Designing a minibinder against the lyase YngG

The target is hydroxymethylglutaryl-CoA lyase YngG, or possibly one domain of it. Its site combines helices and loops, with aromatic and aliphatic side chains alongside charged ones.

Target sequence: MKLLLPKKVTFTELFARDGLQNETAFFPTDAKIYFINKASELGFQCVEVTNFAHPKNMPQFRDAEEVLKRITRRPGVVYKCYGMSDKAFERAVKAKEEGYGPDVLAFTFSMTESHSKRNAGRTHEEYWRQIPHWIEMAHSVGIKVDFAMAGVFGCPIEGPVPLNRPLEILERALEMGVDSATPCDTTGEASPNRVFEFYTRLREKFPNADVHVAHFHDSRGMAMANYLTAVYAGVTHIETSLGQLGGQPAFIMDGVPGIGTGTNYCPSDIVGNGSTEDALVMLDEMGIDVGVDIDAVLELGRVLEWSLGKELRPYTTKTGRIPKGPTAWQATPPYRRGWWAYPTVSQAHTSKVVEDRRFGEEKQIAEVKRREFANLQEAK

Starting binder, 66 residues in three helices: SIEEILDEVERLLDEIDDDEELAEDIISLLFRLFDKNPEFAERFERLISQAFRLLRIFSERRRRRQ

Co-folded model of the target and the binder:
């Protein structure tokens, strides 16, 4: 039986914004730039770059403007940022006027009042009053506005969300002038049958709007099945994260919005977006043009594991692509030999050694180390 | 040389303690050098992994003190 599949699916890489949002340690600016530039080179249609959240609330993105100034942009690649306040839109507008702004600015809108208050500290009524203002600001400098719809398949607070509600909310946002929308499975509650029904109805109601995008979280292990089902329903653009990072939307917790731990609903250590690595291999194996250099992405996923100091959940980073022909099974697996020999011992040993390092070493020593490092940077 | 710079970075990483900002700066340097010197990938893997591990440990200690 031959499946009726699209010839091509395009991808948004979520790592640098959605993916890093849950990381409590700051991901250094040059590391962010490295990953964004690689994603730009590898065939992704869109790259999420940063979030204009206030640095007090999201220290991870305190370098938003510096990242935007320093990345190498590629023709045909869309650079998307998030922002959910007057100040965030003002910063994006200023960045655009100065020549380093985003192409698209997205804000999250929850499908329920309870999640809206938890996620953004706002009621729907407050949002509806602000949205026209944000659109006007963005459009004044040529920034497109994306309506990121949180909780389309369910709310962790109120429970099930009827499919009519996202459609009605989206209709209102489109009438106000948002340029695009991204329906999101924020809490990993989507199932394939509901995904097929939703995207079928979405196409029926909004056939010509830029809203046919699949964004699934893998909190319950269904993201790959849901991407596949969305593609069968006619979706040709999906959003995925390198390393399966990210997931649960930010909550306001102790006055800190944008830290999406998900601790009140899902454990933060198991949430995530669907894997870029595994989705690329799956769709490519099905004969779909993914437009992305898969082997380079798998290598980038390994660099990400180095950067996080832990094994990440994507399978194909470790197993590679599917071998073809009888001699292919004799090829050494894509893992480095050291990984197989010492996967747990290396991680545990390094952690204990660091924890056993002398703490309270005097600041004089730290100052000498800083001077030595500065000399290294100048030598280059 | 790149090898001399990486040798010095390795010594800094072995001696650094509870200095989150220095760990961040070292990571920044490593990625700039890695992008230009991919033939040293095995060395960069070890150094980058070590530096990030230290950064996370220092960051966690600072948060626990708060």
């Amino acid at each position: 039986m031959k499946l009726l599949l699209p010839k091509k699916v395009t991808f948004t890489e979520l790592f640098a914004r959605d993916g890093l949002q849950n990381e409590t340690a700051f991901f250094p600016t040059d590391a962010k730039i490295y990953f964004i530039n690689k994603a730009s080179e590898l065939g992704f249609q869109c790259v999420e770059v940063t979030n204009f959240a206030h640095p007090k609330n999201m220290p991870q993105f305190r370098d938003a403007e510096e990242v935007l100034k320093r990345i190498t942009r590629r023709p045909g690649v869309v650079y998307k940022c998030y922002g959910m306040s007057d100040k965030a839109f003002e910063r994006a507008v200023k960045a655009k006027e100065e020549g380093y702004g985003p192409d698209v600015l997205a804000f999250t809108f929850s499908m329920t009042e309870s999640h809206s208050k938890r996620n953004a500290g706002r009621t729907h009524e407050e949002y509806w009053r602000q949205i026209p203002h944000w659109i006007e600001m963005a459009h004044s400098v040529g920034i497109k506005v994306d309506f990121a719809m949180a909780g389309v398949f369910g709310c962790p607070i109120e429970g099930p969300v009827p499919l009519n509600r996202p459609l009605e909310i989206l209709e209102r946002a489109l009438e106000m002038g948002v340029d695009s929308a991204t329906p999101c499975d924020t809490t990993g509650e989507a199932s394939p049958n509901r995904v097929f029904e939703f995207y079928t109805r979405l196409r029926e109601k909004f056939p010509n709007a830029d809203v046919h995008v699949a964004h699934f979280h893998d909190s319950r292990g269904m993201a790959m099945a849901n991407y596949l089902t969305a593609v069968y329903a006619g979706v040709t653009h999906i959003e995925t994260s390198l390393g399966q990072l990210g997931g649960q939307p930010a909550f306001i917790m102790d006055g800190v919005p944008g830290i999406g731990t998900g601790t009140n609903y899902c454990p933060s250590d198991i949430v995530g977006n669907g894997s870029t690595e595994d989705a690329l291999v799956m769709l490519d194996e099905m004969g779909i043009d993914v437009g992305v250099d898969i082997d380079a992405v798998l290598e980038l996923g390994r660099v990400l594991e180095w950067s996080l100091g832990k094994e990440l959940r994507p399978y194909t980073t470790k197993t590679g692509r599917i071998p073809k022909g009888p001699t292919a099974w004799q090829a050494t697996p894509p893992y480095r030999r050291g990984w197989w020999a010492y996967p747990t011992v290396s991680q545990a040993h390094t952690s204990k050694v660091v924890e056993d390092r002398r703490f309270g070493e005097e600041k004089q020593i730290a100052e000498v180390k800083r001077r030595e490092f500065a000399n290294l940077q100048e030598a280059k | 040389s790149i090898e001399e710079i990486l040798d010095e970075v390795e010594r800094l990483l072995d001696e650094i303690d509870d200095d989150e900002e220095l760990a961040e700066d070292i990571i920044s340097l490593l990625f700039r050098l890695f992008d230009k010197n991919p033939e040293f990938a095995e060395r960069f893997e070890r150094l980058i992994s070590q530096a990030f591990r230290l950064l996370r440990i220092f960051s966690e200690r600072r948060r626990r003190r708060q």

All structures and binding changes here come from a computer model's assessment of each variant, not from measurement. The starting binder serves as the running best until a variant outranks it.

What does Ile16Pro do in the loop after the binder's first helix?

Result: Predicted affinity holds about level, and the change is not kept. Neither side chain has a lasting contact with the target. Nearby, binder Asp19 loses its salt bridge to target Arg370 at no apparent cost.

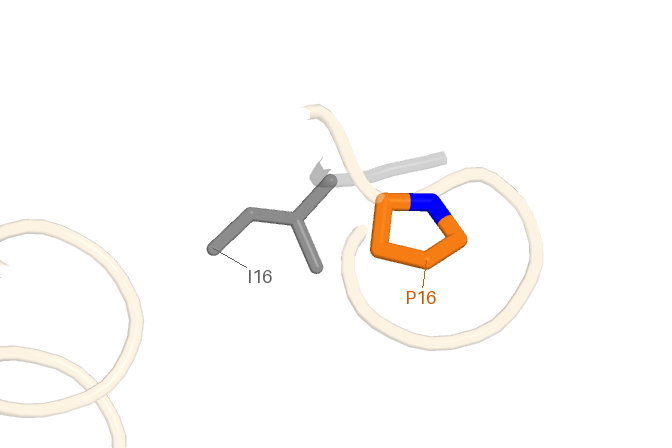
Ile16Pro, with the old side chain gray and the new one orange; target residues, blue in close-ups, are too distant to appear here. Throughout, dashed lines are the polar contacts of just the one model drawn; the description keeps to bonds found in a majority of the models.

How does Asp19Pro fare in the same loop?

Result: It ranks far lower and is dropped. Proline cannot replace the salt bridge to target Arg370, and the binder shifts, with its Leu12 and Leu22 leaving target Phe373. Since the previous trial loses that bridge harmlessly, proline's backbone constraint may be the larger problem.

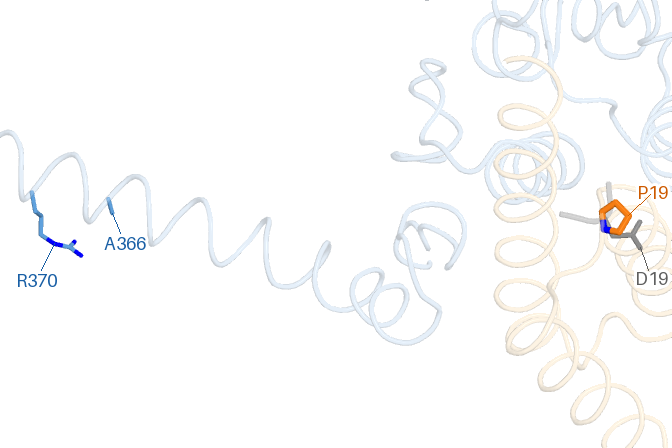
Asp19Pro beside target Ala366 and Arg370.

What happens with Ile27Lys in the second helix?

Result: Predicted affinity decreases sharply, so isoleucine stays. It rests against target Pro28, whereas the lysine variant cannot be placed reliably. A charged group is probably a poor partner for that nonpolar ring.

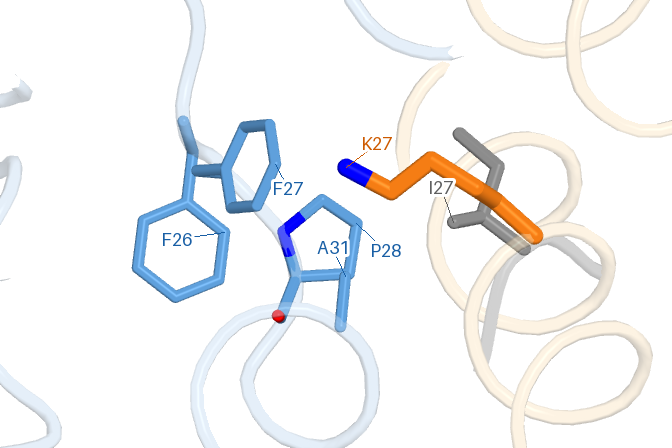
Ile27Lys, overlaid on the earlier pose, near target Phe26, Phe27, Pro28 and Ala31.

Does Leu12Glu, in the first helix, make a difference?

Result: The ranking barely moves, and the running best stands. Leucine lies against target Lys369 and Phe373, while glutamate finds no regular partner as the binder shifts. This suggests that the leucine's packing contributes little.

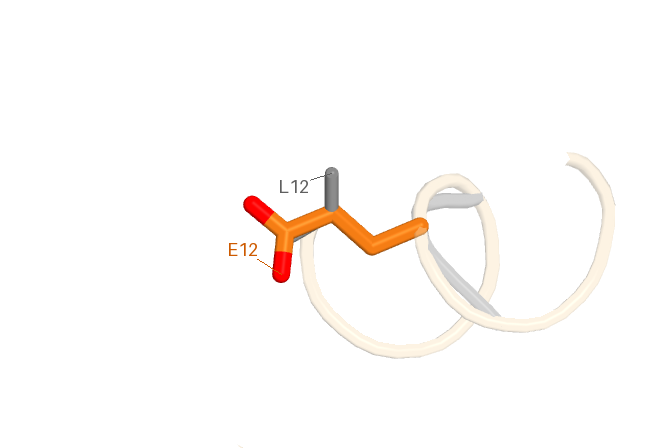
Leu12Glu, with no target residue close enough to show.

What comes of reversing a charge in the third helix with Glu42Lys?

Result: Predicted binding is much the same, and the change is set aside. Glutamate only grazes target Arg336, and lysine makes no persistent contact. Although the pose moves, the sign of this charge seems unimportant.

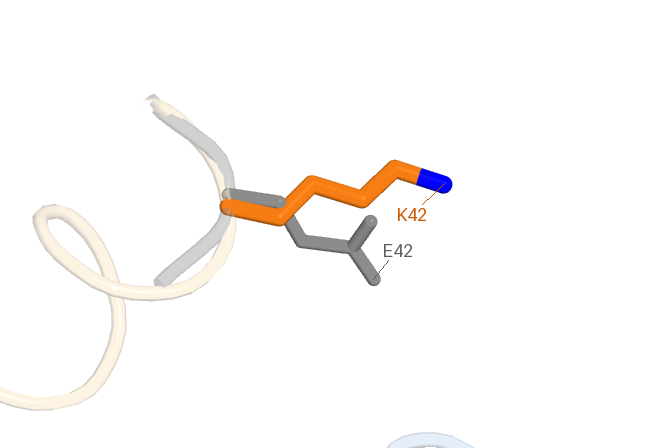
Glu42Lys, with no target residue in range.

How does the third helix take Phe52His?

Result: The change is predicted to weaken binding and is rejected. Phenylalanine sits against target Phe27, Pro28 and Ser307. Histidine hydrogen-bonds to the Ser307 backbone and touches target Leu308, but leaves Phe27 and Pro28, while binder Ser49 and Arg56 lose hydrogen bonds. The new polar contact apparently cannot make up for these losses.

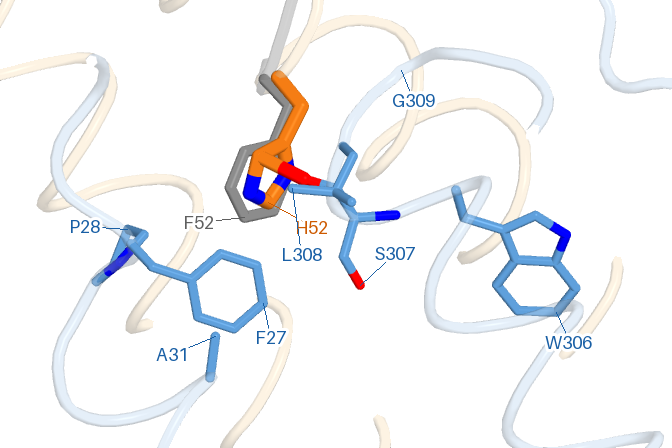
Phe52His among target Phe27, Pro28, Ser307 and Leu308.

What about Arg61Asp, near the binder's C-terminus?

Result: It ranks about level and is not adopted. Arginine's contact with target Phe359 gives way to a salt bridge with target Arg357, and binder Ser49 and Arg53 reach target Trp339. These exchanges may cancel out or simply matter little.

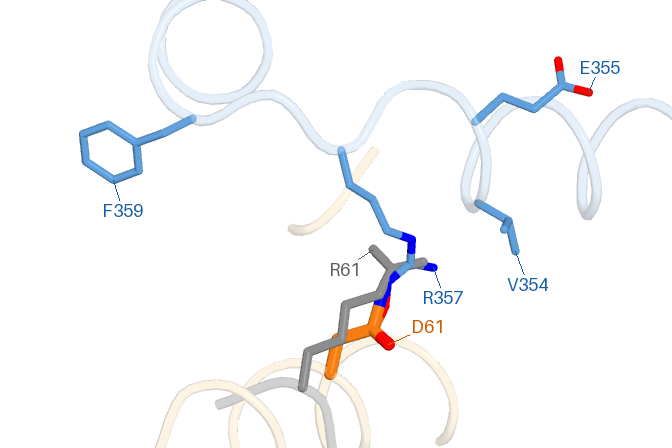
Arg61Asp near target Arg357 and Phe359.

What do Glu42Pro and Arg63Lys do together in the third helix?

Result: Predicted affinity increases, and both join the running best. Proline gives up glutamate's glancing contact with target Arg336. Lysine keeps arginine's hydrogen bond to the backbone of target Thr24 but loses the other contacts with that residue. The contacts do not explain the gain, and neither change can be credited alone.

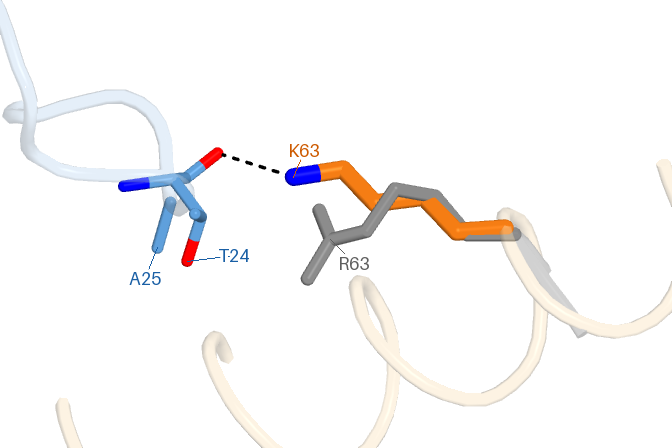
Arg63Lys beside target Thr24 and Ala25.

How does the pair Phe31Arg and Phe34Trp fare in the second helix?

Result: It is predicted to weaken binding greatly and is discarded. Both phenylalanines press against target Tyr34 and Val303, with binder Phe31 also reaching target Asp30, Ala31 and Phe35, and binder Phe34 reaching target Trp306. The variant has no dependable pose. Charge in a largely hydrophobic patch, a bulkier ring, or both could be responsible.

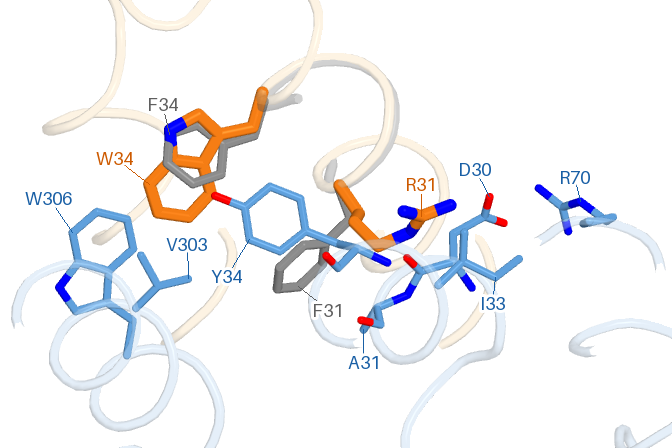
Phe31Arg and Phe34Trp, overlaid on the earlier pose, near target Asp30, Tyr34, Val303 and Trp306.

What is the effect of Ser49Arg in the third helix?

Result: The variant ranks higher and becomes the running best. Serine touches target Trp306 and hydrogen-bonds to its backbone, while arginine retains only the packing. A long side chain with a flat, charged tip may suit the tryptophan ring well enough to outweigh the lost bond.

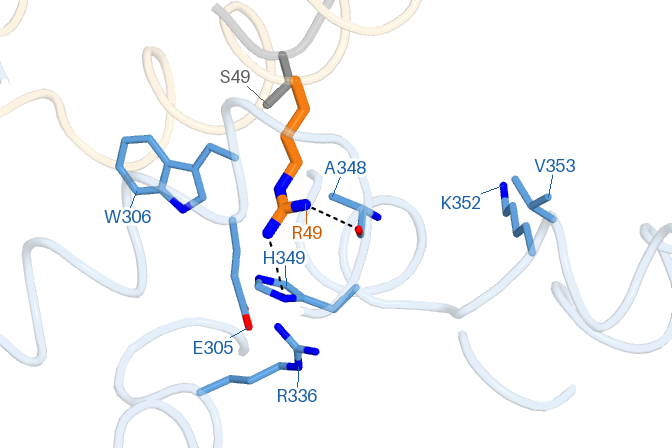
Ser49Arg near target Glu305, Trp306 and Arg336.

What follows from combining Glu24Lys and Ile27Trp in the second helix?

Result: Predicted affinity decreases steeply, and neither is kept. Both original residues touch target Pro28, and the glutamate forms a salt bridge with target Arg62. No convincing placement emerges for the variant. Lysine may repel Arg62 and tryptophan may crowd Pro28, but this trial cannot separate the two.

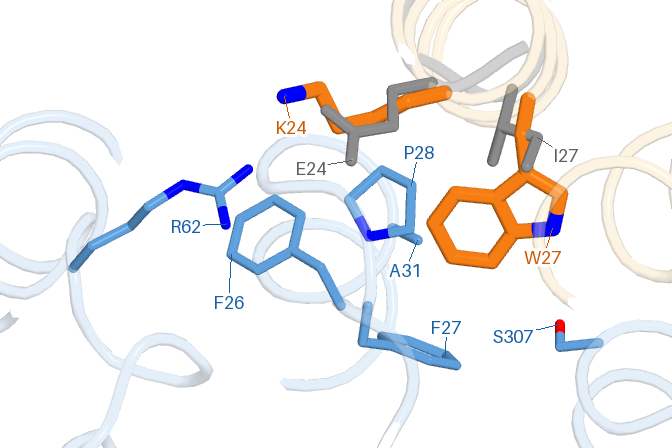
Glu24Lys and Ile27Trp, overlaid on the earlier pose, near target Phe26, Pro28 and Arg62.

Does Glu60Leu, in the third helix, alter the ranking?

Result: Hardly at all, so glutamate stays. Neither residue engages the target consistently, which probably leaves the added hydrophobic surface with nothing to cover. A shift brings binder Glu24 against target Phe26 without evident benefit.

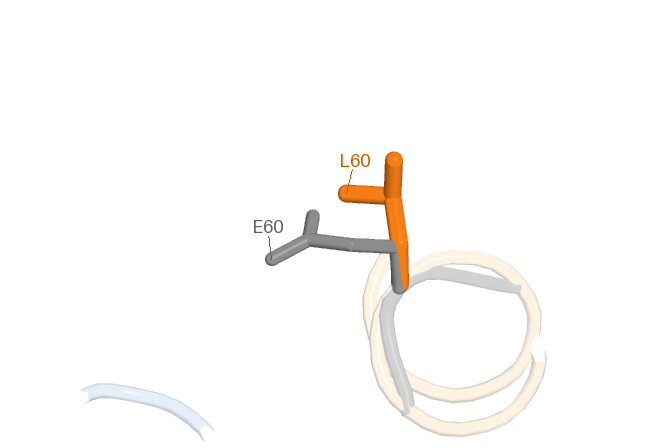
Glu60Leu, with no target residue near enough to draw.

What does Ser28Asn do in the second helix?

Result: It is predicted to strengthen binding and is carried forward. Serine hydrogen-bonds to target Asp30. Asparagine stays against that residue but bonds to the backbone of target Thr29 and Asp30, and binder Glu24 meets target Phe26 as the pose adjusts. The longer amide plausibly reaches backbone groups that serine cannot.

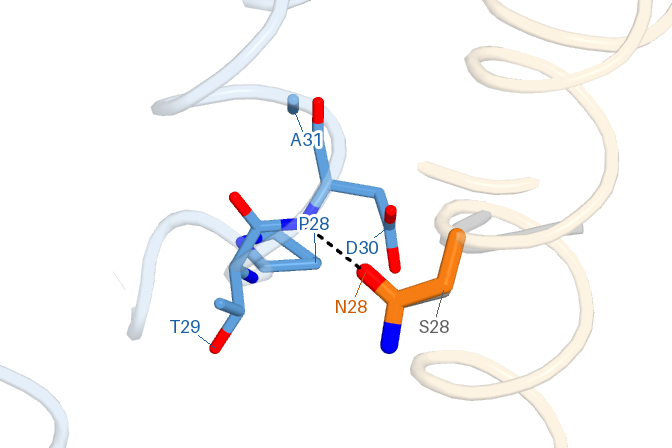
Ser28Asn beside target Pro28, Thr29, Asp30 and Ala31.

How do Glu45Gln and Ile48Asn fare together in the third helix?

Result: The variant ranks far lower, leaving the running best in place. Both positions still touch target Trp306, but the binder moves, parting its Glu24 from target Pro28 and its Phe31 from target Val303. Replacing nonpolar isoleucine with an amide may unsettle the packing, though the glutamine could also contribute.

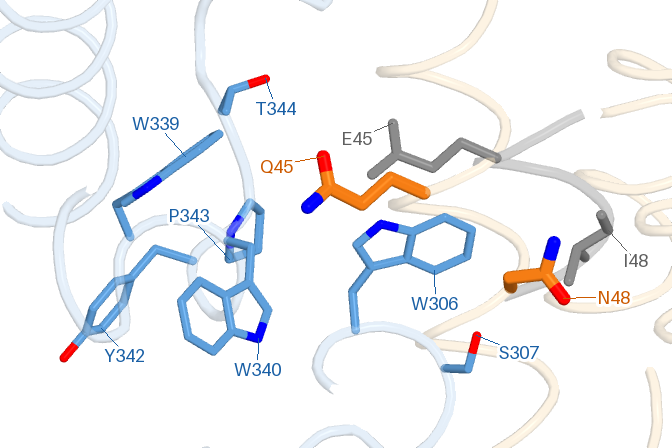
Glu45Gln and Ile48Asn near target Trp306, Ser307 and Tyr342.

The overall best design carries Ser28Asn, Glu42Pro, Ser49Arg and Arg63Lys. It ranks far higher than the start, and its interface is predicted with confidence.

Final sequence: SIEEILDEVERLLDEIDDDEELAEDIINLLFRLFDKNPEFAPRFERLIRQAFRLLRIFSERRKRRQ

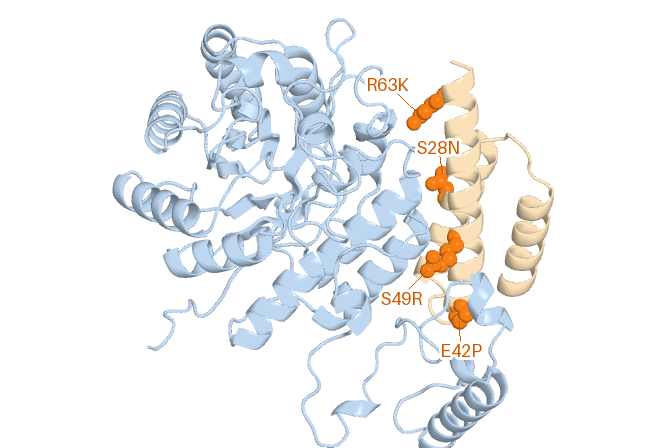
The final complex, with the target pale blue, the binder pale orange and the changed side chains as orange spheres.

What does this target want from a binder? The predictions favor a hydrophobic core presented by the second and third helices. Binder Phe31, Phe34 and Ile48 cover the target patch around Tyr34, Val303 and Trp306, while binder Ile27, Phe52 and Leu55 gather around target Pro28.

Around that core, they favor asparagine at binder position 28 for backbone hydrogen bonds and arginine at 49 against target Trp306. Binder Pro42 and Lys63 are supported only as a pair. In the final model, binder Glu24, Arg32 and Asp35 meet opposite charges on target Arg62, Asp30 and Lys38 respectively, though none is tested alone.

The predictions disfavor proline at binder position 19, lysine at 27 and histidine at 52, along with the paired changes that bring charge, bulk or polarity into the core. The substitutions tried at 12, 16, 60 and 61 make little computed difference.